Scientist: The target is dinitrogenase iron-molybdenum cofactor biosynthesis protein: MKVAIPINRPREGGDYRVSSHFGKAFGFLIVDTESGEKRFVENPRNSLKLTHGAGKLIAQLFEREGISAVLLKEIGRGAFKHLKERGIEIYLIPKEVKEADKVLKMFKERKLAILEAPNEEETH

The starting nanobody, numbered sequentially rather than by an antibody scheme, is: QLQLVESGGGLVQAGGSLRLSCTASGSTYLMGWFRQGPGKEREFVAYIRVDGGSTYYADSVKGRFTISRDNAKNTLYLQMNSLKSEDTAVYYCAARGEGIPNFSVWGKGTRVTVSS

Here is the predicted structure of the unmutated complex.
């Protein structure tokens, strides 16, 4: 299966670190959990120079990329709805976990809980 | 190949109830209902996880519709209560297999008409 992880701008040395934001993430690491193949995809928010409202576009990207699940720390109401309506599962990364490789290990070991409701504070 | 067959559609008065069924021919991970009203795009209604039974509902049906599944019969249900004219649609059963990214298997639909 393919999973997506929102990531910060990659550092020299190739480490991928988990973004605390979903809609405002720098980009997404897409991992095929069977082959181990990893691919970076830029957040469409950045390529389209959007300041908000990226959740639907990200969900459409994930649908095109064949994403089955997203592993994340926080997600807002709109993006949550767009993912769930497409049958994309959402797993919660513990606050203390910062490295994408550790998140992937925890996911494969079934140590991540499914997120059943949005958990990001709304602006205003 | 996985096949989905819906049944239970029909004509019902506003405020009434109807139960839809969908039988799956194979293993699934998520099963759900979508609907398409006259002149509208297809929209999500509800889904259920086969394992553990957790559910998710569209806001427009929350509190009125109940999705459930009989694992032994491999059958999905949609109990529709307090029906409104805007619930008039063709209702489609859809499924996501394990490791398959989307709702990729679809039934042919069953028609529900809610008259006032």
């Amino acid at each position: 299966m393919k999973v997506a992880i929102p990531i910060n701008r990659p550092r020299e040395g190739g480490d991928y670190r988990v973004s605390s934001h979903f809609g405002k993430a720098f980009g997404f690491l897409i991992v095929d959990t069977e082959s181990g193949e990893k691919r970076f995809v830029e957040n469409p928010r950045n390529s389209l120079k959007l300041t908000h409202g990226a959740g639907k576009l990200i969900a459409q990207l994930f649908e095109r990329e064949g994403i089955s699940a997203v592993l994340l720390k926080e997600i807002g109401r709109g993006a949550f709805k767009h993912l769930k309506e497409r049958g994309i599962e959402i797993y919660l990364i513990p606050k203390e976990v910062k490295e994408a490789d550790k998140v992937l290990k925890m996911f494969k070991e079934r140590k991540l809980a499914i997120l059943e409701a949005p958990n990001e504070e709304e602006t205003h | 190949q996985l096949q989905l067959v819906e049944s239970g559609g029909g004509l019902v008065q506003a405020g009434g109830s109807l139960r839809l069924s969908c039988t799956a021919s194979g293993s699934t991970y998520l099963m759900g209902w979508f609907r398409q009203g006259p002149g509208k795009e297809r929209e999500f209604v509800a889904y259920i996880r086969v394992d553990g039974g957790s559910t998710y509902y569209a806001d427009s049906v929350k509190g009125r519709f109940t999705i459930s599944r009989d694992n032994a019969k491999n059958t999905l249900y949609l109990q529709m209560n307090s029906l409104k004219s805007e619930d008039t649609a063709v209702y489609y059963c859809a499924a996501r297999g394990e490791g398959i990214p989307n709702f990729s298997v679809w039934g042919k639909g069953t028609r529900v008409t809610v008259s006032s």

Colleague: All the structures and binding outcomes here are computed predictions, not measurements.

Scientist: If the first trial takes binder tyrosine 47 to phenylalanine and arginine 96 to glycine, what would you anticipate?

Colleague: A large decline in predicted binding. Tyr47 lies against target Lys84 and hydrogen-bonds to it, while binder Arg96 hydrogen-bonds to the backbone of target Ser68 and Gly87. Both substitutions remove hydrogen-bonding groups, and the variant cannot be placed reliably on the target. Either could be responsible.

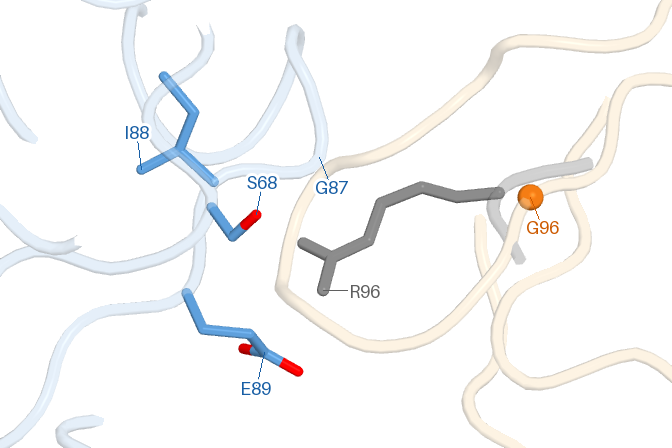
Arginine 96 to glycine, overlaid on the earlier pose near target Ser68 and Gly87, with the old side chain gray, the new orange and target residues blue. These views use one predicted model apiece and draw its polar contacts as dashes; the description keeps to bonds found in a majority of the models.

Scientist: Do leucine 30 to lysine and asparagine 102 to aspartate make the binder weaker or stronger?

Colleague: Much weaker, by prediction. Binder Leu30 rests on target Gly87, and binder Asn102 grazes target Glu63. Lysine may put a charge where a nonpolar contact is preferred, and aspartate may repel Glu63, but no dependable pose emerges and the effects cannot be separated.

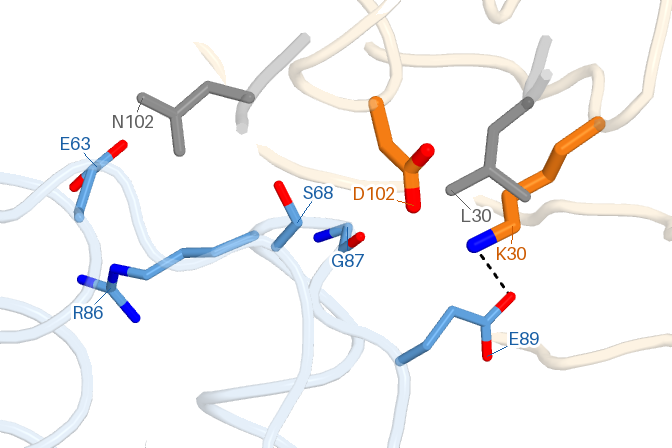
Leucine 30 to lysine and asparagine 102 to aspartate, with target Glu63 and Gly87.

Scientist: Any binding benefit from tyrosine 29 to phenylalanine?

Colleague: None; it's a predicted liability. The binder's ring still lies against Glu89, on a target strand, but its hydrogen bond to that residue disappears. That suggests the hydroxyl contributes something the ring alone cannot.

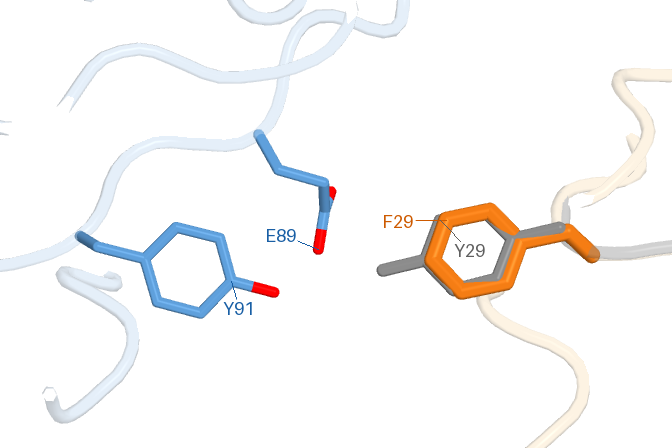
Tyrosine 29 to phenylalanine, beside target Glu89 and Tyr91.

Scientist: Does a variant with proline 101 to alanine and asparagine 102 to glycine outperform the starting design?

Colleague: It does in the predictions, and becomes the incumbent. Binder Ala101 keeps proline's contact with target Gly66, while position 102 trades a glancing touch on target Glu63 for one on Arg86. A more flexible binder loop may settle more comfortably, though the contacts explain little and neither substitution earns the credit alone.

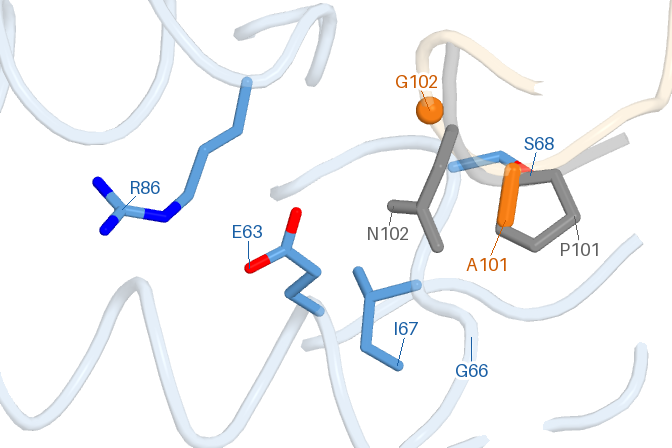
Proline 101 to alanine and asparagine 102 to glycine, with target Glu63, Gly66 and Arg86.

Scientist: With those carried forward, what would you expect from methionine 31 to glutamine?

Colleague: Essentially no change in predicted binding. Neither side chain makes lasting contact with the target, which probably explains why the added polarity matters little. The incumbent keeps Met31.

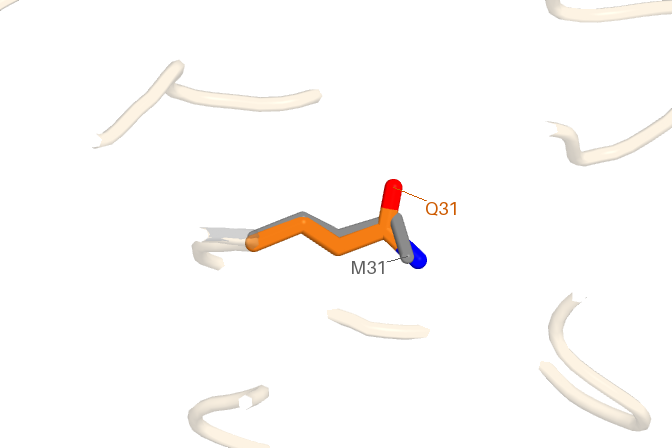
Methionine 31 to glutamine, with no target residue near enough to draw.

Scientist: I wonder whether tyrosine 56 to histidine with phenylalanine 103 to tyrosine weakens binding.

Colleague: Yes, the prediction is far weaker, with no convincing bound arrangement. Binder Tyr56 sits against the target's helical Phe80 and Lys84, and binder Phe103 against target Arg86 and Gly87. A smaller ring at one site or an added hydroxyl at the other could disturb that fit; this trial cannot say which.

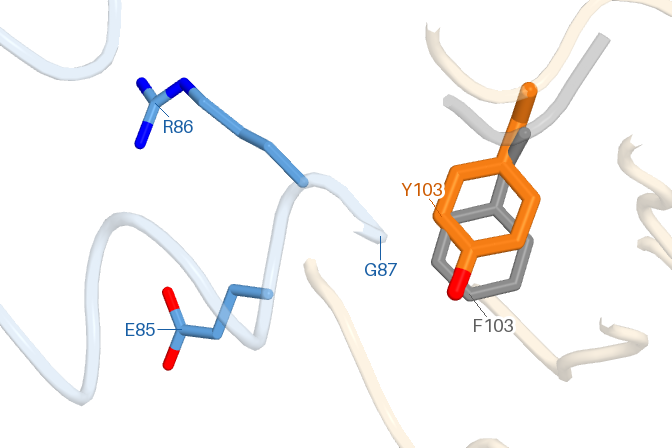
Phenylalanine 103 to tyrosine, near target Glu85, Arg86 and Gly87.

Scientist: Is anything gained from alanine 101 to leucine?

Colleague: No, it's a large predicted liability. Binder Ala101 nestles against Gly66 in a target loop, and with leucine the complex becomes uncertain. Since proline and alanine both fit, I infer there is room only for a compact side chain.

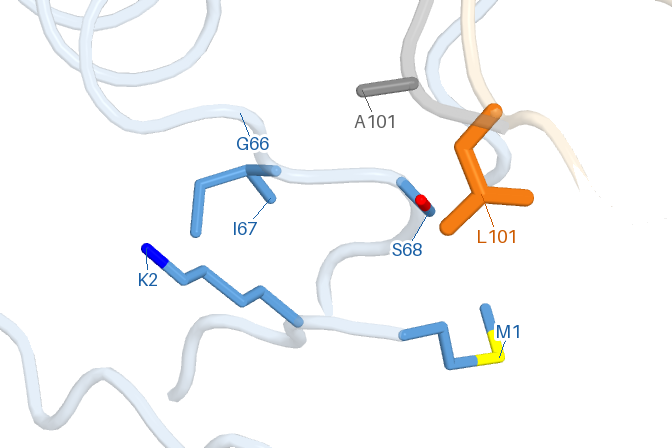
Alanine 101 to leucine, overlaid on the earlier pose near target Gly66, Ile67 and Ser68.

Scientist: Is it correct to say arginine 49 to serine beats the incumbent?

Colleague: No, it is predicted to underperform badly. Binder Arg49 forms salt bridges with target Glu89 and Glu116, despite the nearby positive charge of target Lys84. Serine has neither the charge nor the reach to replace them, which may be why no reliable pose remains.

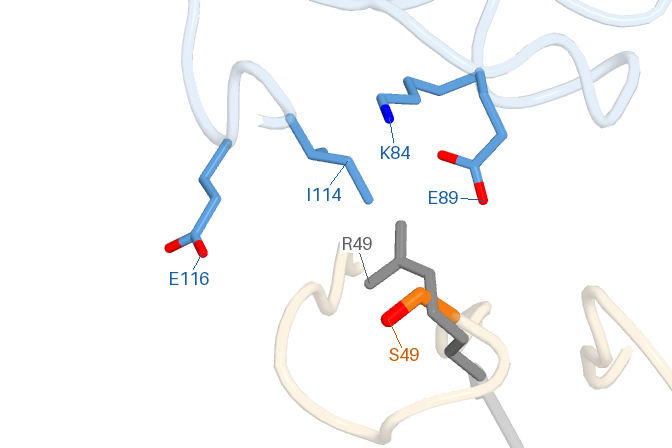
Arginine 49 to serine, among target Lys84, Glu89, Ile114 and Glu116.

Scientist: What outcome would you anticipate for isoleucine 100 to aspartate?

Colleague: A predicted improvement, so it joins the incumbent. Binder Ile100 only brushes target Ser68, whereas Asp100 hydrogen-bonds to it through its own backbone, and binder Arg96 also settles against that serine. Since the new bond uses the main chain, aspartate may help indirectly, by favoring a suitable loop shape.

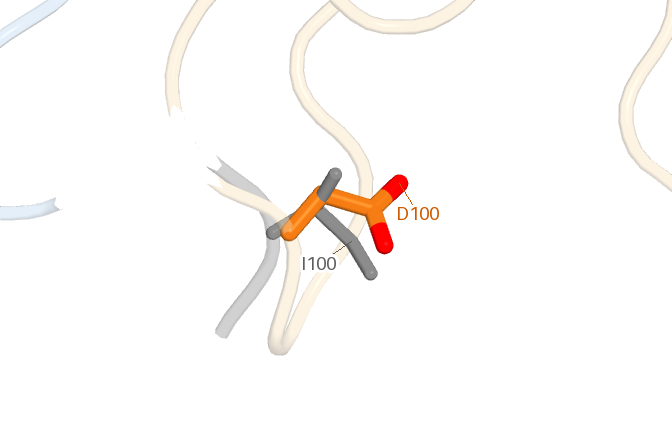
Isoleucine 100 to aspartate, with no target residue close enough to show.

Scientist: Does tyrosine 56 to histidine on its own leave a weaker or stronger binder?

Colleague: A much weaker one, as modelled. Histidine still touches target Phe80 and adds contact and a hydrogen bond with Glu116, but loses the packing against Lys84. Tyrosine's larger ring apparently does more by covering both helical residues. This substitution could also account for the earlier paired decline, leaving tyrosine at binder position 103 unresolved.

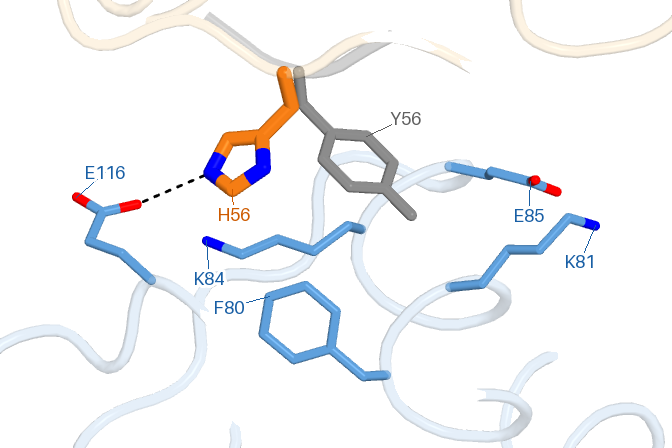
Tyrosine 56 to histidine, with target Phe80, Lys84 and Glu116.

Scientist: Any benefit from tyrosine 56 to isoleucine plus phenylalanine 103 to glutamine?

Colleague: None; predicted binding falls sharply, and the binder's placement is unclear. It gives up two aromatic rings, one against target Phe80 and Lys84, the other against Arg86 and Gly87. Flat faces may suit those surfaces better than branched or polar chains, but I cannot divide the blame.

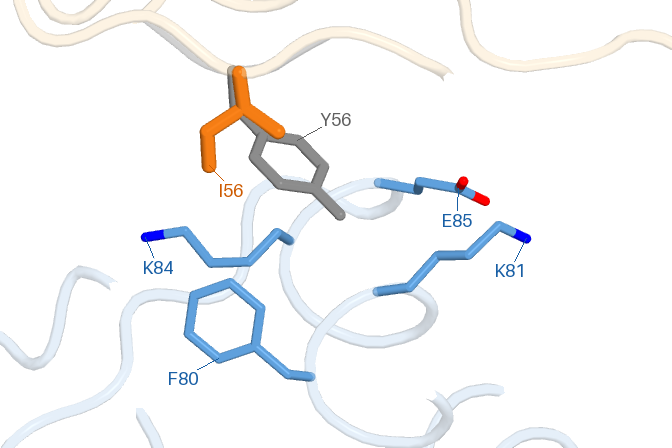
Tyrosine 56 to isoleucine, overlaid on the earlier pose near target Phe80 and Lys84.

Scientist: Does leucine 30 to tyrosine with phenylalanine 103 to serine outperform the incumbent?

Colleague: No, its computed binding is far poorer, without a trustworthy pose. Binder Leu30 and Phe103 both lean on target Gly87, whose lack of a side chain allows close approach. Tyrosine might crowd that spot and serine might leave a gap, but neither is isolated here.

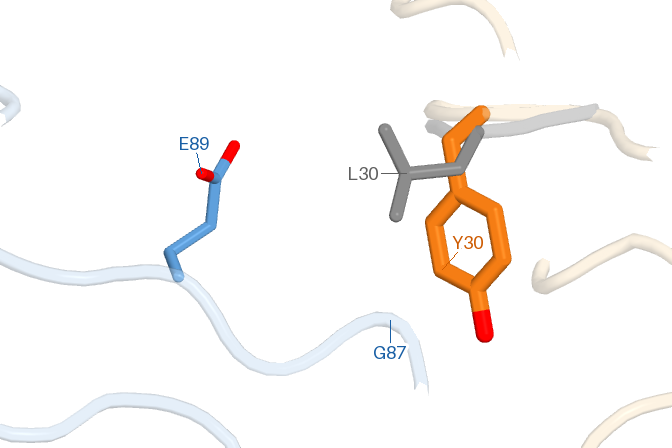
Leucine 30 to tyrosine, overlaid on the earlier pose by target Gly87 and Glu89.

Scientist: What would you expect from tyrosine 56 to glutamine?

Colleague: A large predicted decline. Glutamine hydrogen-bonds to the backbone of target Glu116, and binder Ser54 gains a bond to that residue too, yet the contacts with target Phe80 and Lys84 vanish. As with histidine, extra hydrogen bonds seem a poor exchange for covering the helix.

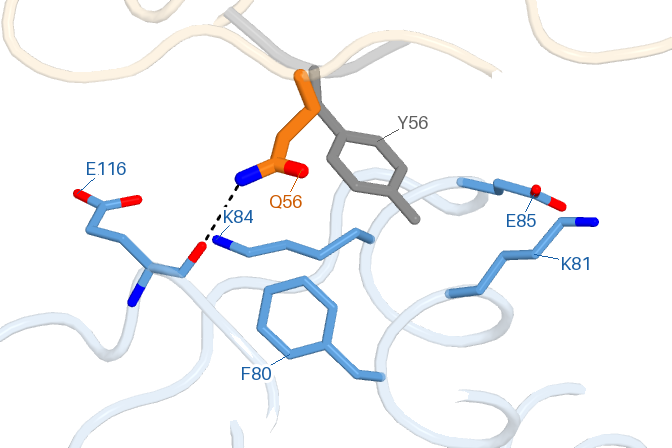
Tyrosine 56 to glutamine, with target Phe80, Lys84 and Glu116.

Scientist: Could you tell me whether serine 54 to glycine weakens or strengthens binding?

Colleague: It greatly weakens predicted binding. Binder Ser54 only skims target Glu116, and glycine makes no lasting contact. Elsewhere, binder Tyr29 loses its hydrogen bond to target Glu89, while target Ser68 loses binder Arg96's packing and Asp100's backbone bond. The local contact hardly explains this; perhaps glycine loosens its loop and shifts how the binder sits.

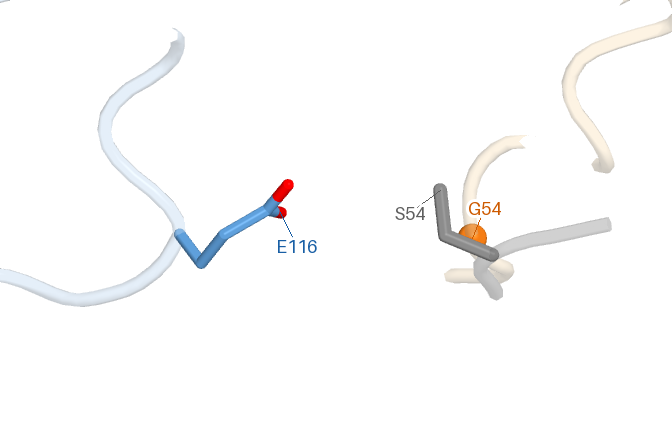
Serine 54 to glycine, near target Glu116.

Scientist: Any binding benefit from glycine 99 to aspartate?

Colleague: Yes, a predicted benefit, and it is carried forward. Binder Gly99 has no consistent partner, but Asp99 lies against target Met1 and uses its backbone to hydrogen-bond to target Ser68. Binder Glu98 also gains a salt bridge with target Arg110, and binder Arg49 a contact with target Ile114. Together these seem to outweigh placing aspartate near the target's negative Glu34.

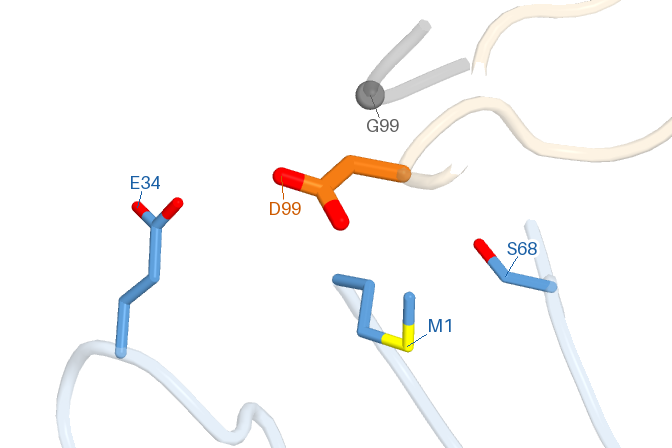
Glycine 99 to aspartate, with target Met1, Glu34 and Ser68.

Scientist: Is it correct that tyrosine 29 to threonine outperforms this incumbent?

Colleague: No, it is predicted to underperform. Threonine, presumably too short, loses both packing and hydrogen bonding with target Glu89. Binder Arg96 gains a salt bridge to Glu89 but loses its bond to the backbone of target Ser68, which binder Ala101 now touches. The binder's Glu98 bridge to target Arg110 and Asp99 contact with target Met1 also go, so the rearrangement apparently fails to compensate.

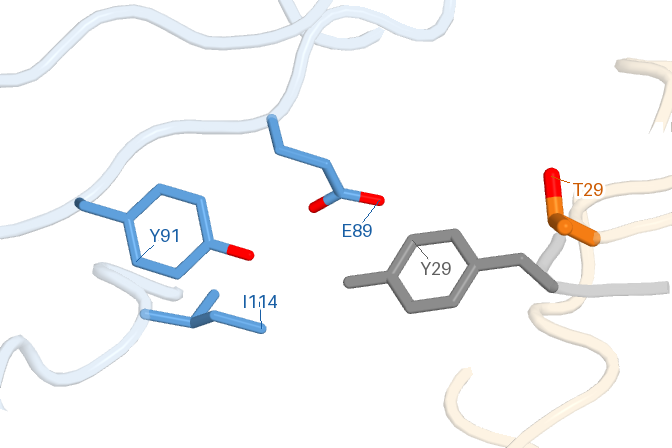
Tyrosine 29 to threonine, near target Glu89, Tyr91 and Ile114.

Scientist: What would you anticipate from arginine 49 to glycine?

Colleague: A steep decline in predicted binding, with no well-defined complex. Glycine removes the side chain that bridges target Glu89 and Glu116 and rests on Ile114. Serine fares similarly, so the missing arginine is a likelier cause than glycine's flexibility alone.

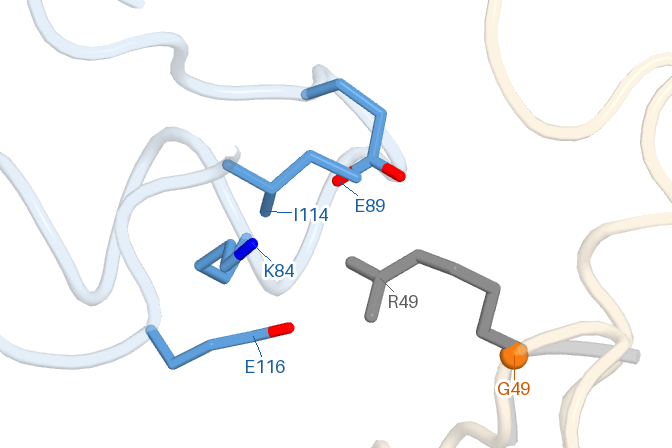
Arginine 49 to glycine, overlaid on the earlier pose among target Glu89, Ile114 and Glu116.

Scientist: Which design comes out best overall?

Colleague: The one carrying Asp99, Asp100, Ala101 and Gly102, predicted to bind far better than the start, with a confidently modelled interface: QLQLVESGGGLVQAGGSLRLSCTASGSTYLMGWFRQGPGKEREFVAYIRVDGGSTYYADSVKGRFTISRDNAKNTLYLQMNSLKSEDTAVYYCAARGEDDAGFSVWGKGTRVTVSS

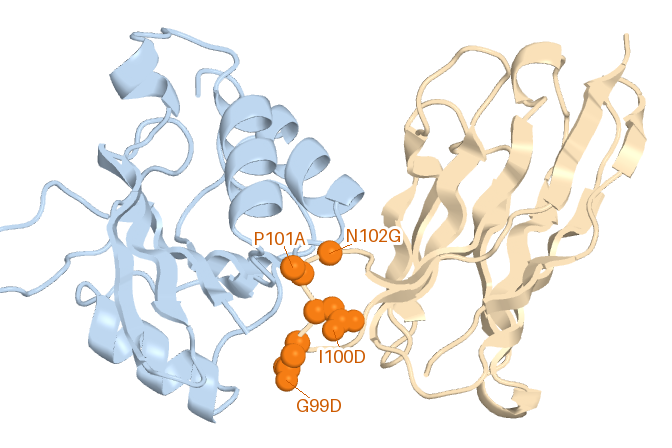
The final complex, with the target pale blue, the binder pale orange and side chains differing from the start as orange spheres.

Scientist: So what does this target want from a binder?

Colleague: The predictions favor a long, positive Arg49 between target Glu89 and Glu116, Tyr56 covering target Phe80 and Lys84, and Tyr29 offering both ring and hydroxyl to target Glu89. They also favor keeping binder Ser54, despite its slight contact.

The gains all come from one binder loop: aspartates at 99 and 100 with backbones bonded to target Ser68, and compact Ala101 paired with Gly102. Binder Leu30 and Phe103 supply nonpolar packing, and Tyr47 and Arg96 hydrogen bonds, though their importance rests on paired substitutions. Binder Phe44, against target Glu85, is untested.

The predictions argue against bulk at binder position 101, glycine at 54, shortening 29 or 49, and trading Tyr56's helix coverage for extra hydrogen bonds.